Shaping a nanobody against the putative regulatory protein E3J21_08740

A phenylalanine on a beta strand, surrounded by aliphatic side chains, marks a hydrophobic site on the putative regulatory protein E3J21_08740 from Chloroflexota. Helices flank the site, and a nearby stretch of backbone is available for hydrogen bonding.

The target sequence is: MKAELLHIGFGGAIAANRILAVVSPDSAPIRRLIRQAKEKGLAIDMTRGRKAKAAIFLDSGHIALAALQPETIVGRLRQQHERFES

The starting nanobody (VHH) is: QVQLQESGGGLVMTGGSLRLSCAVSGRISRNYLFAWFRQAPGKEREFVSGMFWAVGNTYSADSVKDRFTISRDKTKNTVYLQMNSLKPEDTAVYYCAARNVLYSDSFDDAKDFGYWGQGTQVTVSS

Computed backbone of the complex, before any changes:
Amino acid sequence: MKAELLHIGFGGAIAANRILAVVSPDSAPIRRLIRQAKEKGLAIDMTRGRKAKAAIFLDSGHIALAALQPETIVGRLRQQHERFES
Amino acid sequence: QVQLQESGGGLVMTGGSLRLSCAVSGRISRNYLFAWFRQAPGKEREFVSGMFWAVGNTYSADSVKDRFTISRDKTKNTVYLQMNSLKPEDTAVYYCAARNVLYSDSFDDAKDFGYWGQGTQVTVSS
Repeated sequence: MKAELLHIGFGGAIAANRILAVVSPDSAPIRRLIRQAKEKGLAIDMTRGRKAKAAIFLDSGHIALAALQPETIVGRLRQQHERFES
Repeated sequence: QVQLQESGGGLVMTGGSLRLSCAVSGRISRNYLFAWFRQAPGKEREFVSGMFWAVGNTYSADSVKDRFTISRDKTKNTVYLQMNSLKPEDTAVYYCAARNVLYSDSFDDAKDFGYWGQGTQVTVSS
């Protein structure tokens, strides 16, 4: 299966088919999951030093942090899905 | 579209253990999150533990994180809650719940879960 890249800013990209969830990083349970991932070496900082606006949960167990809003990332995912389904 | 059925509740003494099961029927998406909630009489339903179906990452409320473990068996389409070192404060009806989590503001808010089991009673006596 050919993997499509989802661009998440600053030249960063993630294979769209590996994404399980895209969420705001602001709630207590999400912050705890991010902290756990950092402690295990499974956090990927793709913010280039800016404030993280989204946490992207991957099927590998990694959590990627991005400086794009979750709605923007989800919108791009849906557009890729519709394009391949047509 | 999934249907959830809990089992394994009962009466147990303080310090004991119990394992809850949640049988899942229907199609499970890779984006599903499963969680256990509980509700004691006169209290609001509270989050206990949650797990991503596909990868198995788990998270738990602070009050249970060292005593309760959520898990699953993909071949049986079943979610479990292993409860150890039980206390009277753990007495409640326990609910299995599921949702799609592609976009979410939180993972521990009961109002965001769209699929619920009927619940199973756990009673911890002194």

Residues are numbered sequentially along each chain, without an antibody numbering scheme. All structures and binding changes here are computed, and none is measured in a laboratory.

Each of the nanobody's binding loops meets the target. In CDR1, R30 and N31 hydrogen bond to its backbone. CDR2 covers target L20, L33 and F57, while CDR3 pairs its backbone with target V22 and reaches the helices carrying target I30 and V74. Each mutant is made from, and compared with, the best design so far, called the parent.

The first mutant is N57F in CDR2, where the asparagine only grazes target G61. The substitution is predicted to strengthen binding and is carried forward. The new ring lies against target F57, G61 and I63, and binder F52 gains contact with target L20. The likely benefit is burial of hydrophobic surface that a small polar side chain leaves uncovered.

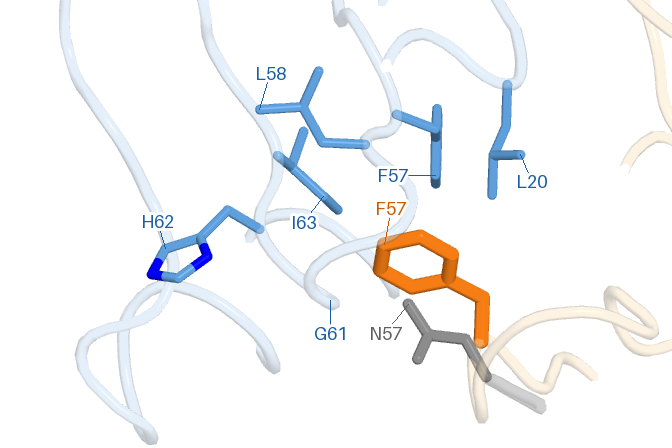
N57F near target F57, G61 and I63, with the old side chain gray, the new one orange and target residues blue. Only one of the repeated predictions is pictured each time, with dashes for its possible hydrogen bonds; the text goes by what most predictions agree on, which may be fewer bonds.

Y103L/F107W changes CDR3, where Y103 rests on target V74 and F107 sits among target A21, V23, I30 and F57. Predicted binding is essentially unchanged, so the parent stays. Leucine keeps the V74 contact, and tryptophan adds target L33 to the old ring's partners. Both may be tolerated here, although opposing effects could also cancel.

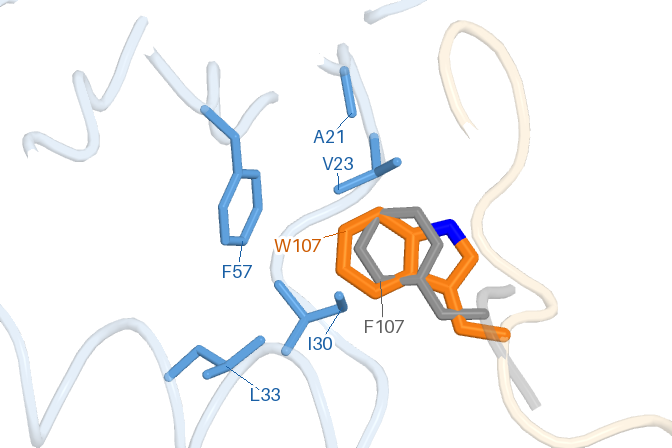
F107W among target A21, V23, I30, L33 and F57.

R30G replaces a CDR1 arginine that hydrogen bonds to the backbone of target N17 and I19, lies along L20 and forms a salt bridge with D59. The modelled interaction gets weaker. Glycine hardly reaches target L20, and binder N31 loses its hydrogen bond to that residue's backbone. The arginine probably anchors this part of the loop.

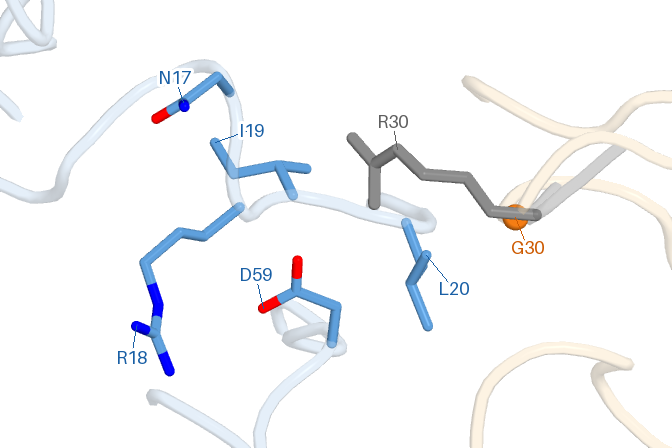
R30G beside target N17, I19, L20 and D59.

In F57L/D108A, the CDR2 ring being replaced touches target F57, G61 and I63, while the CDR3 aspartate brushes target P29. The pair is expected to hurt. Leucine meets target L33 and F57 but leaves G61 and I63, alanine makes no lasting contact, and binder F52 loses target L20 and A21. Looser CDR2 packing is a plausible cause, though D108A may share the blame.

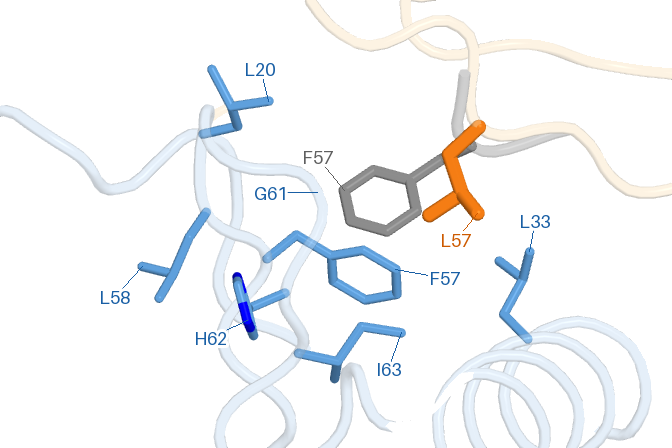
F57L near target L33, F57, G61 and I63.

F52Y/T58V alters CDR2, where F52 covers target L20, A21 and F57, and T58 skims target L33 and Q36. The result is a predicted loss. Tyrosine gives up A21, and valine stays peripheral. Binder N31 and A54 lose their contacts with target L20, although binder F57 gains L20 and Y59 gains target R32. A hydroxyl may fit poorly against this nonpolar patch, but its effect is not isolated.

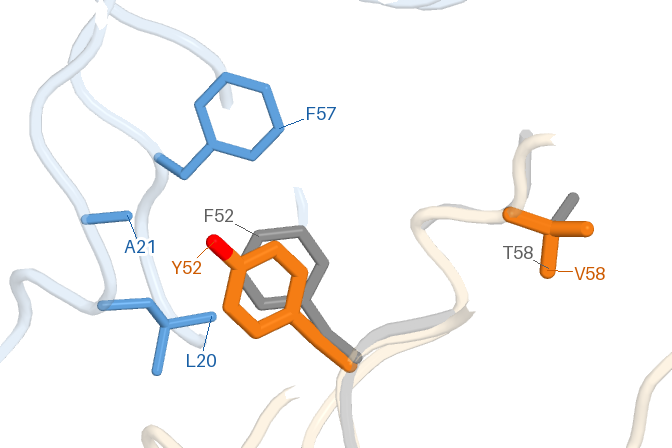
F52Y/T58V with target L20, A21 and F57.

R30K exchanges the arginine that engages target N17, I19, L20 and D59 for lysine. Modelled binding holds about level, and the parent keeps arginine. Lysine preserves these contacts except the hydrogen bond to I19. Set beside glycine, this suggests that a long, positively charged side chain matters more than that particular bond.

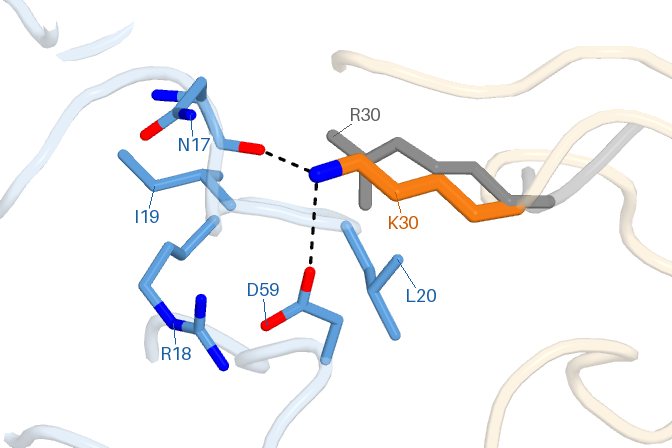
R30K beside target N17, I19, L20 and D59.

Y59A/S104K changes a CDR2 tyrosine lying on target L33 and a CDR3 serine in faint contact with target V22 and V23. Together they are predicted to weaken binding. Alanine still touches L33, K104 makes a main-chain hydrogen bond with V22, and binder R30 loses its bond to target I19. Since R30K sheds that same bond without apparent cost, the contacts offer no clear explanation.

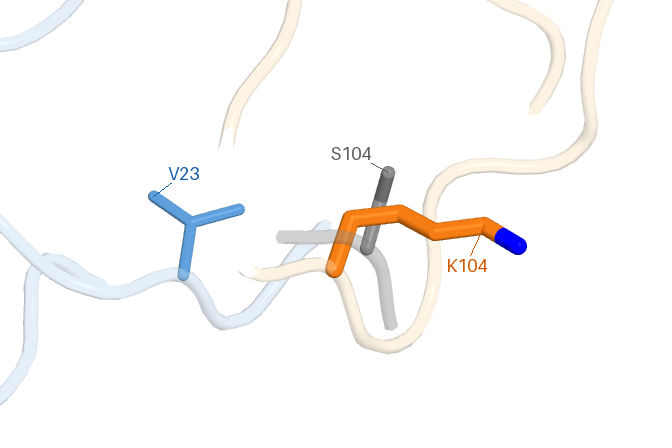
S104K next to target V23.

T58V/Y103L combines substitutions at the threonine bordering target L33 and Q36 and the tyrosine resting on target V74. The modelled interaction gets stronger, and this mutant becomes the parent. Valine remains at the margin, while leucine contacts target P70 as well as V74. Leucine may fit this helix surface more snugly, but neither substitution is tested alone, so the credit belongs to the pair.

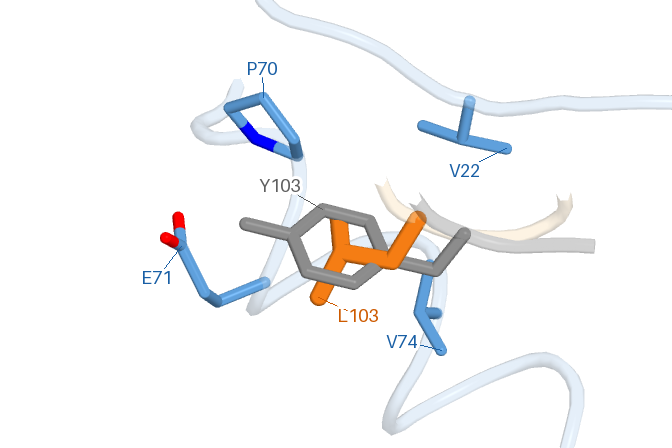
Y103L near target P70, E71 and V74.

F52L/L103Y replaces the ring over target L20, A21 and F57 and the leucine against target P70 and V74. Binding is expected to weaken. L52 retains only target F57, and the restored tyrosine only V74. Hydrophobic contact thins in both loops, and either change could account for the result.

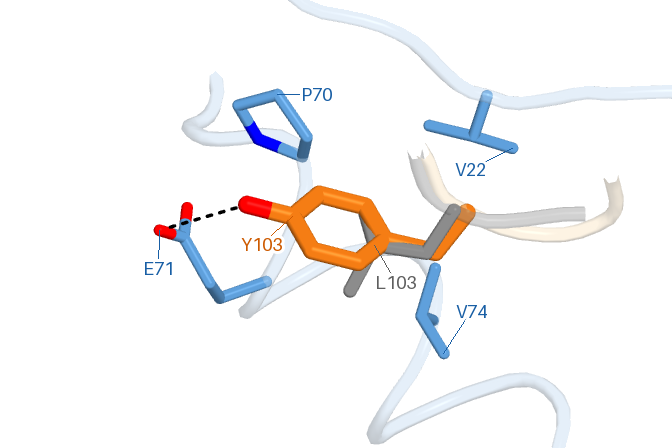
L103Y near target P70, E71 and V74.

V55T/F107W alters a CDR2 valine loosely adjoining target L20 and L58 through G61, along with the ring seated among target V23, I30, L33 and F57. The predicted loss is large. The nanobody can no longer be placed reliably, so there are no new contacts to interpret. Tryptophan appears in an earlier neutral pair, which casts suspicion on the polar threonine, but the parent has changed since then.

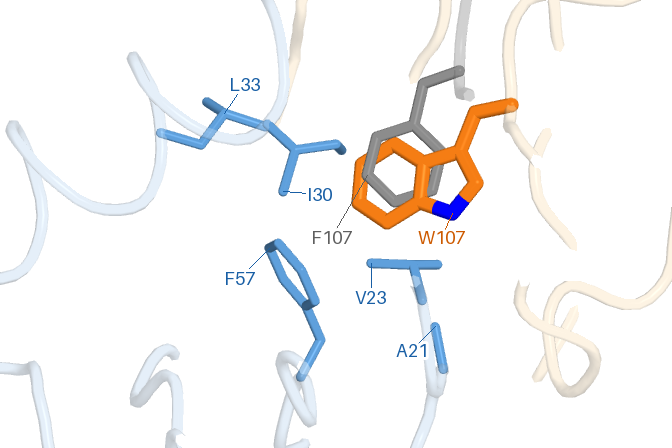
F107W with target V23, I30, L33 and F57.

N31I changes a CDR1 asparagine that, in this parent, only lightly touches target L20. It is expected to hurt severely, and no trustworthy bound arrangement emerges. In earlier designs N31 hydrogen bonds to the L20 backbone, so its amide may help seat or shape the loop in a way a branched hydrocarbon cannot. A light contact does not mean a position is free to vary.

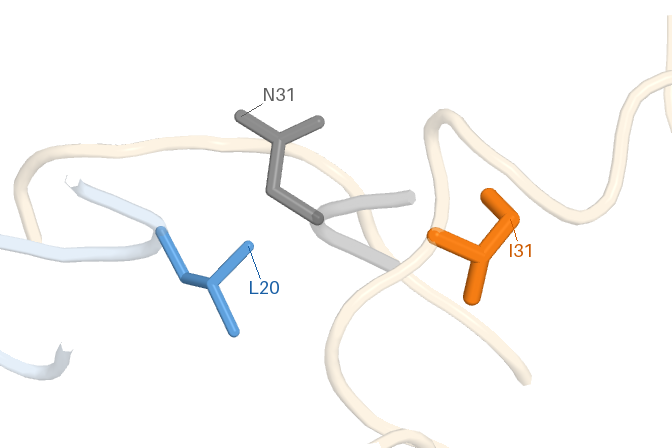
N31I next to target L20.

F52W/S104Q replaces the phenylalanine on target L20, A21 and F57 and the serine skirting target V22, V23 and S24. The modelled interaction gets much weaker. Tryptophan keeps L20 and F57 but loses A21, glutamine meets V23, and binder F57 gains target L20. The bulky indole may crowd CDR2, or glutamine may disturb CDR3, though the contacts alone do not explain so large a drop.

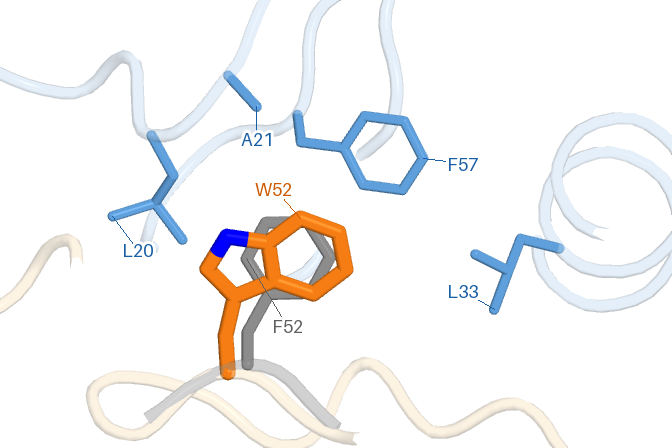
F52W among target L20, A21, L33 and F57.

R30N puts asparagine in place of the arginine spanning target N17, I19, L20 and D59. A predicted loss follows. Only a glancing contact with L20 survives, without the hydrogen bonds or salt bridge. Taken with glycine and lysine, asparagine suggests that polarity is insufficient without reach and positive charge.

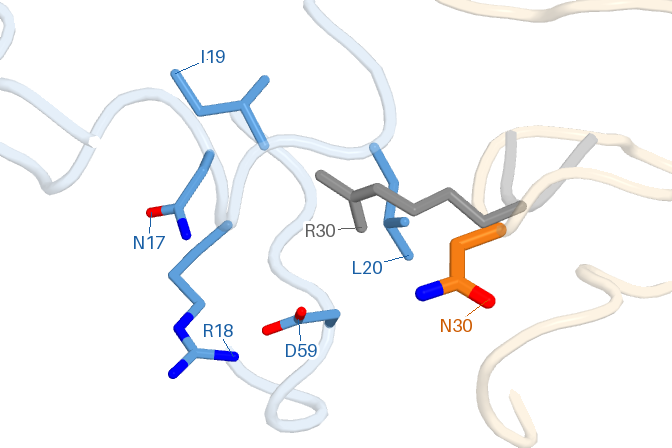
R30N beside target N17, I19, L20 and D59.

F57Y adds a hydroxyl to the binder ring that covers target F57, G61 and I63. This is predicted to weaken binding. Tyrosine keeps those partners, adds target L33 and hydrogen bonds to the G61 backbone. Elsewhere, binder V55 gains target L20 and binder D108 loses target P29. Removing water from the hydroxyl may cost more than the new bond repays.

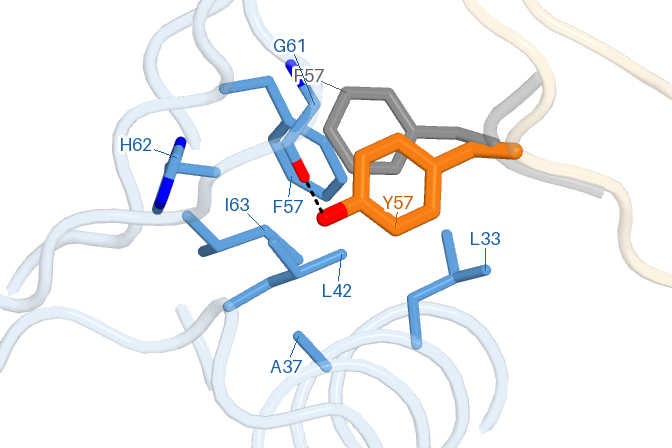
F57Y near target L33, F57, G61 and I63.

D105E/D108S changes two CDR3 aspartates, the first brushing target S24, S27 and I30 and the second resting against target P29. The combination is expected to hurt. The longer glutamate comes close to target E71, and serine has no stable partner. Repulsion between the negative charges and loss of the P29 contact are both reasonable explanations.

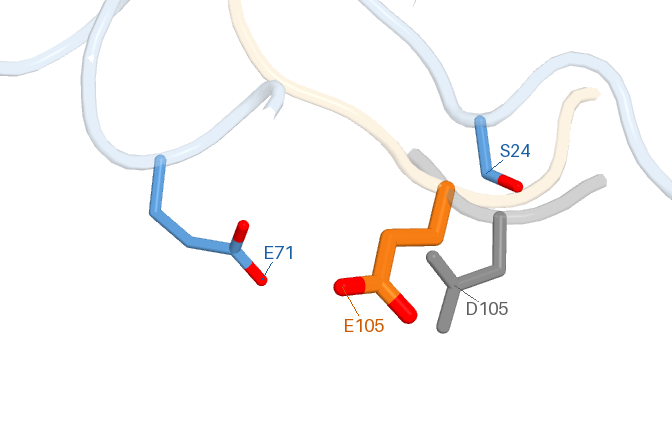
D105E with target S24 and E71.

Y59F removes the hydroxyl from a CDR2 ring lying against target P29 and L33. The outcome is a predicted gain, and F59 enters the parent. The ring keeps both partners, while binder S104 gains a main-chain hydrogen bond with target V22. This nonpolar helix face probably suits a plain ring, and a small change in seating may benefit CDR3.

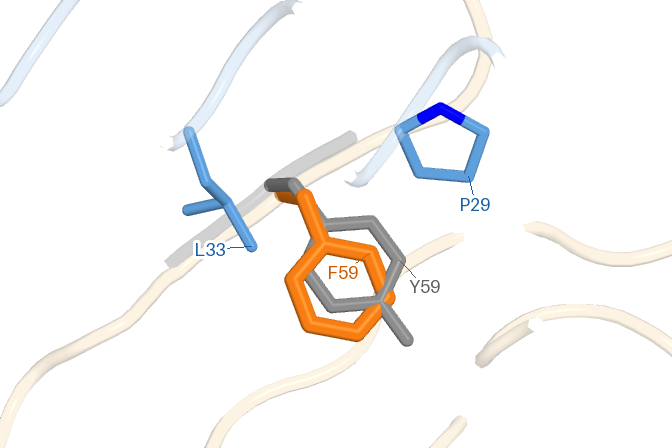
Y59F against target P29 and L33.

F52M/V55A replaces the ring on target L20, A21 and F57 and the valine now touching target D59. The pair is expected to help, giving a new parent. Methionine holds L20 and F57 without A21, and alanine still touches D59. The contacts show no obvious source of gain, although a flexible chain and a smaller neighbour may let CDR2 settle more comfortably. Losing A21 is therefore unlikely to be the whole explanation for the other position 52 results.

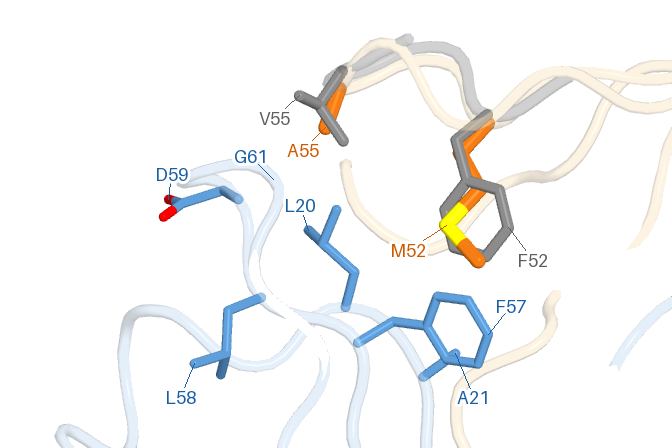
F52M/V55A with target L20, A21, F57 and D59.

S104G removes the side chain of a CDR3 serine whose backbone now hydrogen bonds to that of target V22. Modelled binding weakens, and serine stays. Glycine loses the bond and merely skims target V22, V23 and S24. Its greater flexibility probably makes the paired backbone conformation harder to hold.

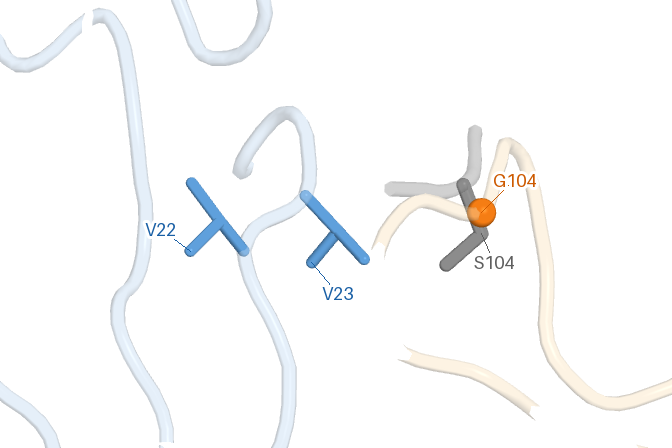
S104G beside target V22 and V23.

The best design overall carries F52M/V55A/N57F/T58V/Y59F/Y103L. It is predicted to bind far more strongly than the starting nanobody, and its interface is modelled with confidence.

Its sequence is: QVQLQESGGGLVMTGGSLRLSCAVSGRISRNYLFAWFRQAPGKEREFVSGMMWAAGFVFSADSVKDRFTISRDKTKNTVYLQMNSLKPEDTAVYYCAARNVLLSDSFDDAKDFGYWGQGTQVTVSS

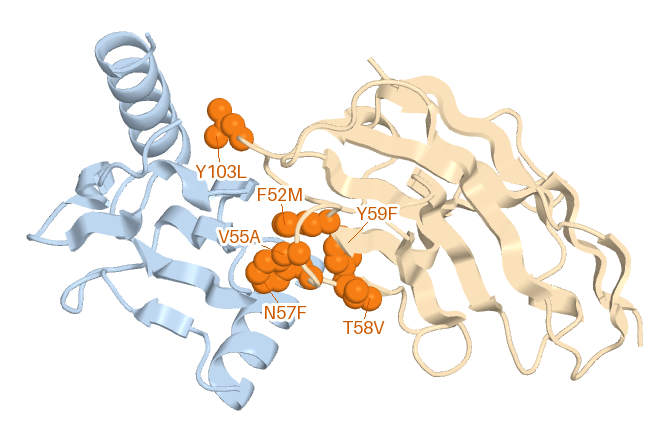
The final complex, with the target pale blue, the binder pale orange and side chains that differ from the start as orange spheres.

Against this target, the predictions favor a closely fitted hydrophobic centre with polar anchors around it. Binder F57 covers target F57, G61 and I63, binder F59 rests on target L33, and binder F107 sits among target V23, I30, L33 and F57. Methionine at 52, over target L20 and F57, is favored together with alanine at 55. Leucine at 103, on the helix bearing target P70 and V74, is favored together with valine at 58.

At the edges, the predictions favor a long positive side chain at binder position 30 to reach target D59 and the N17 backbone, asparagine at 31, and serine at 104, which joins binder L102 in backbone pairing with target V22. The final model also places binder D108 against target P29 and framework S60 and D62 against target R32, though their individual contributions are untested.

The predictions disfavor short neutral residues at binder position 30, isoleucine at 31, glycine at 104, and ring hydroxyls at 57 and 59. Paired substitutions give more tentative warnings against tyrosine, tryptophan or leucine at 52, threonine at 55, leucine at 57, alanine at 59, long side chains at 104, replacing D108, and extending a negative charge from 105 toward target E71.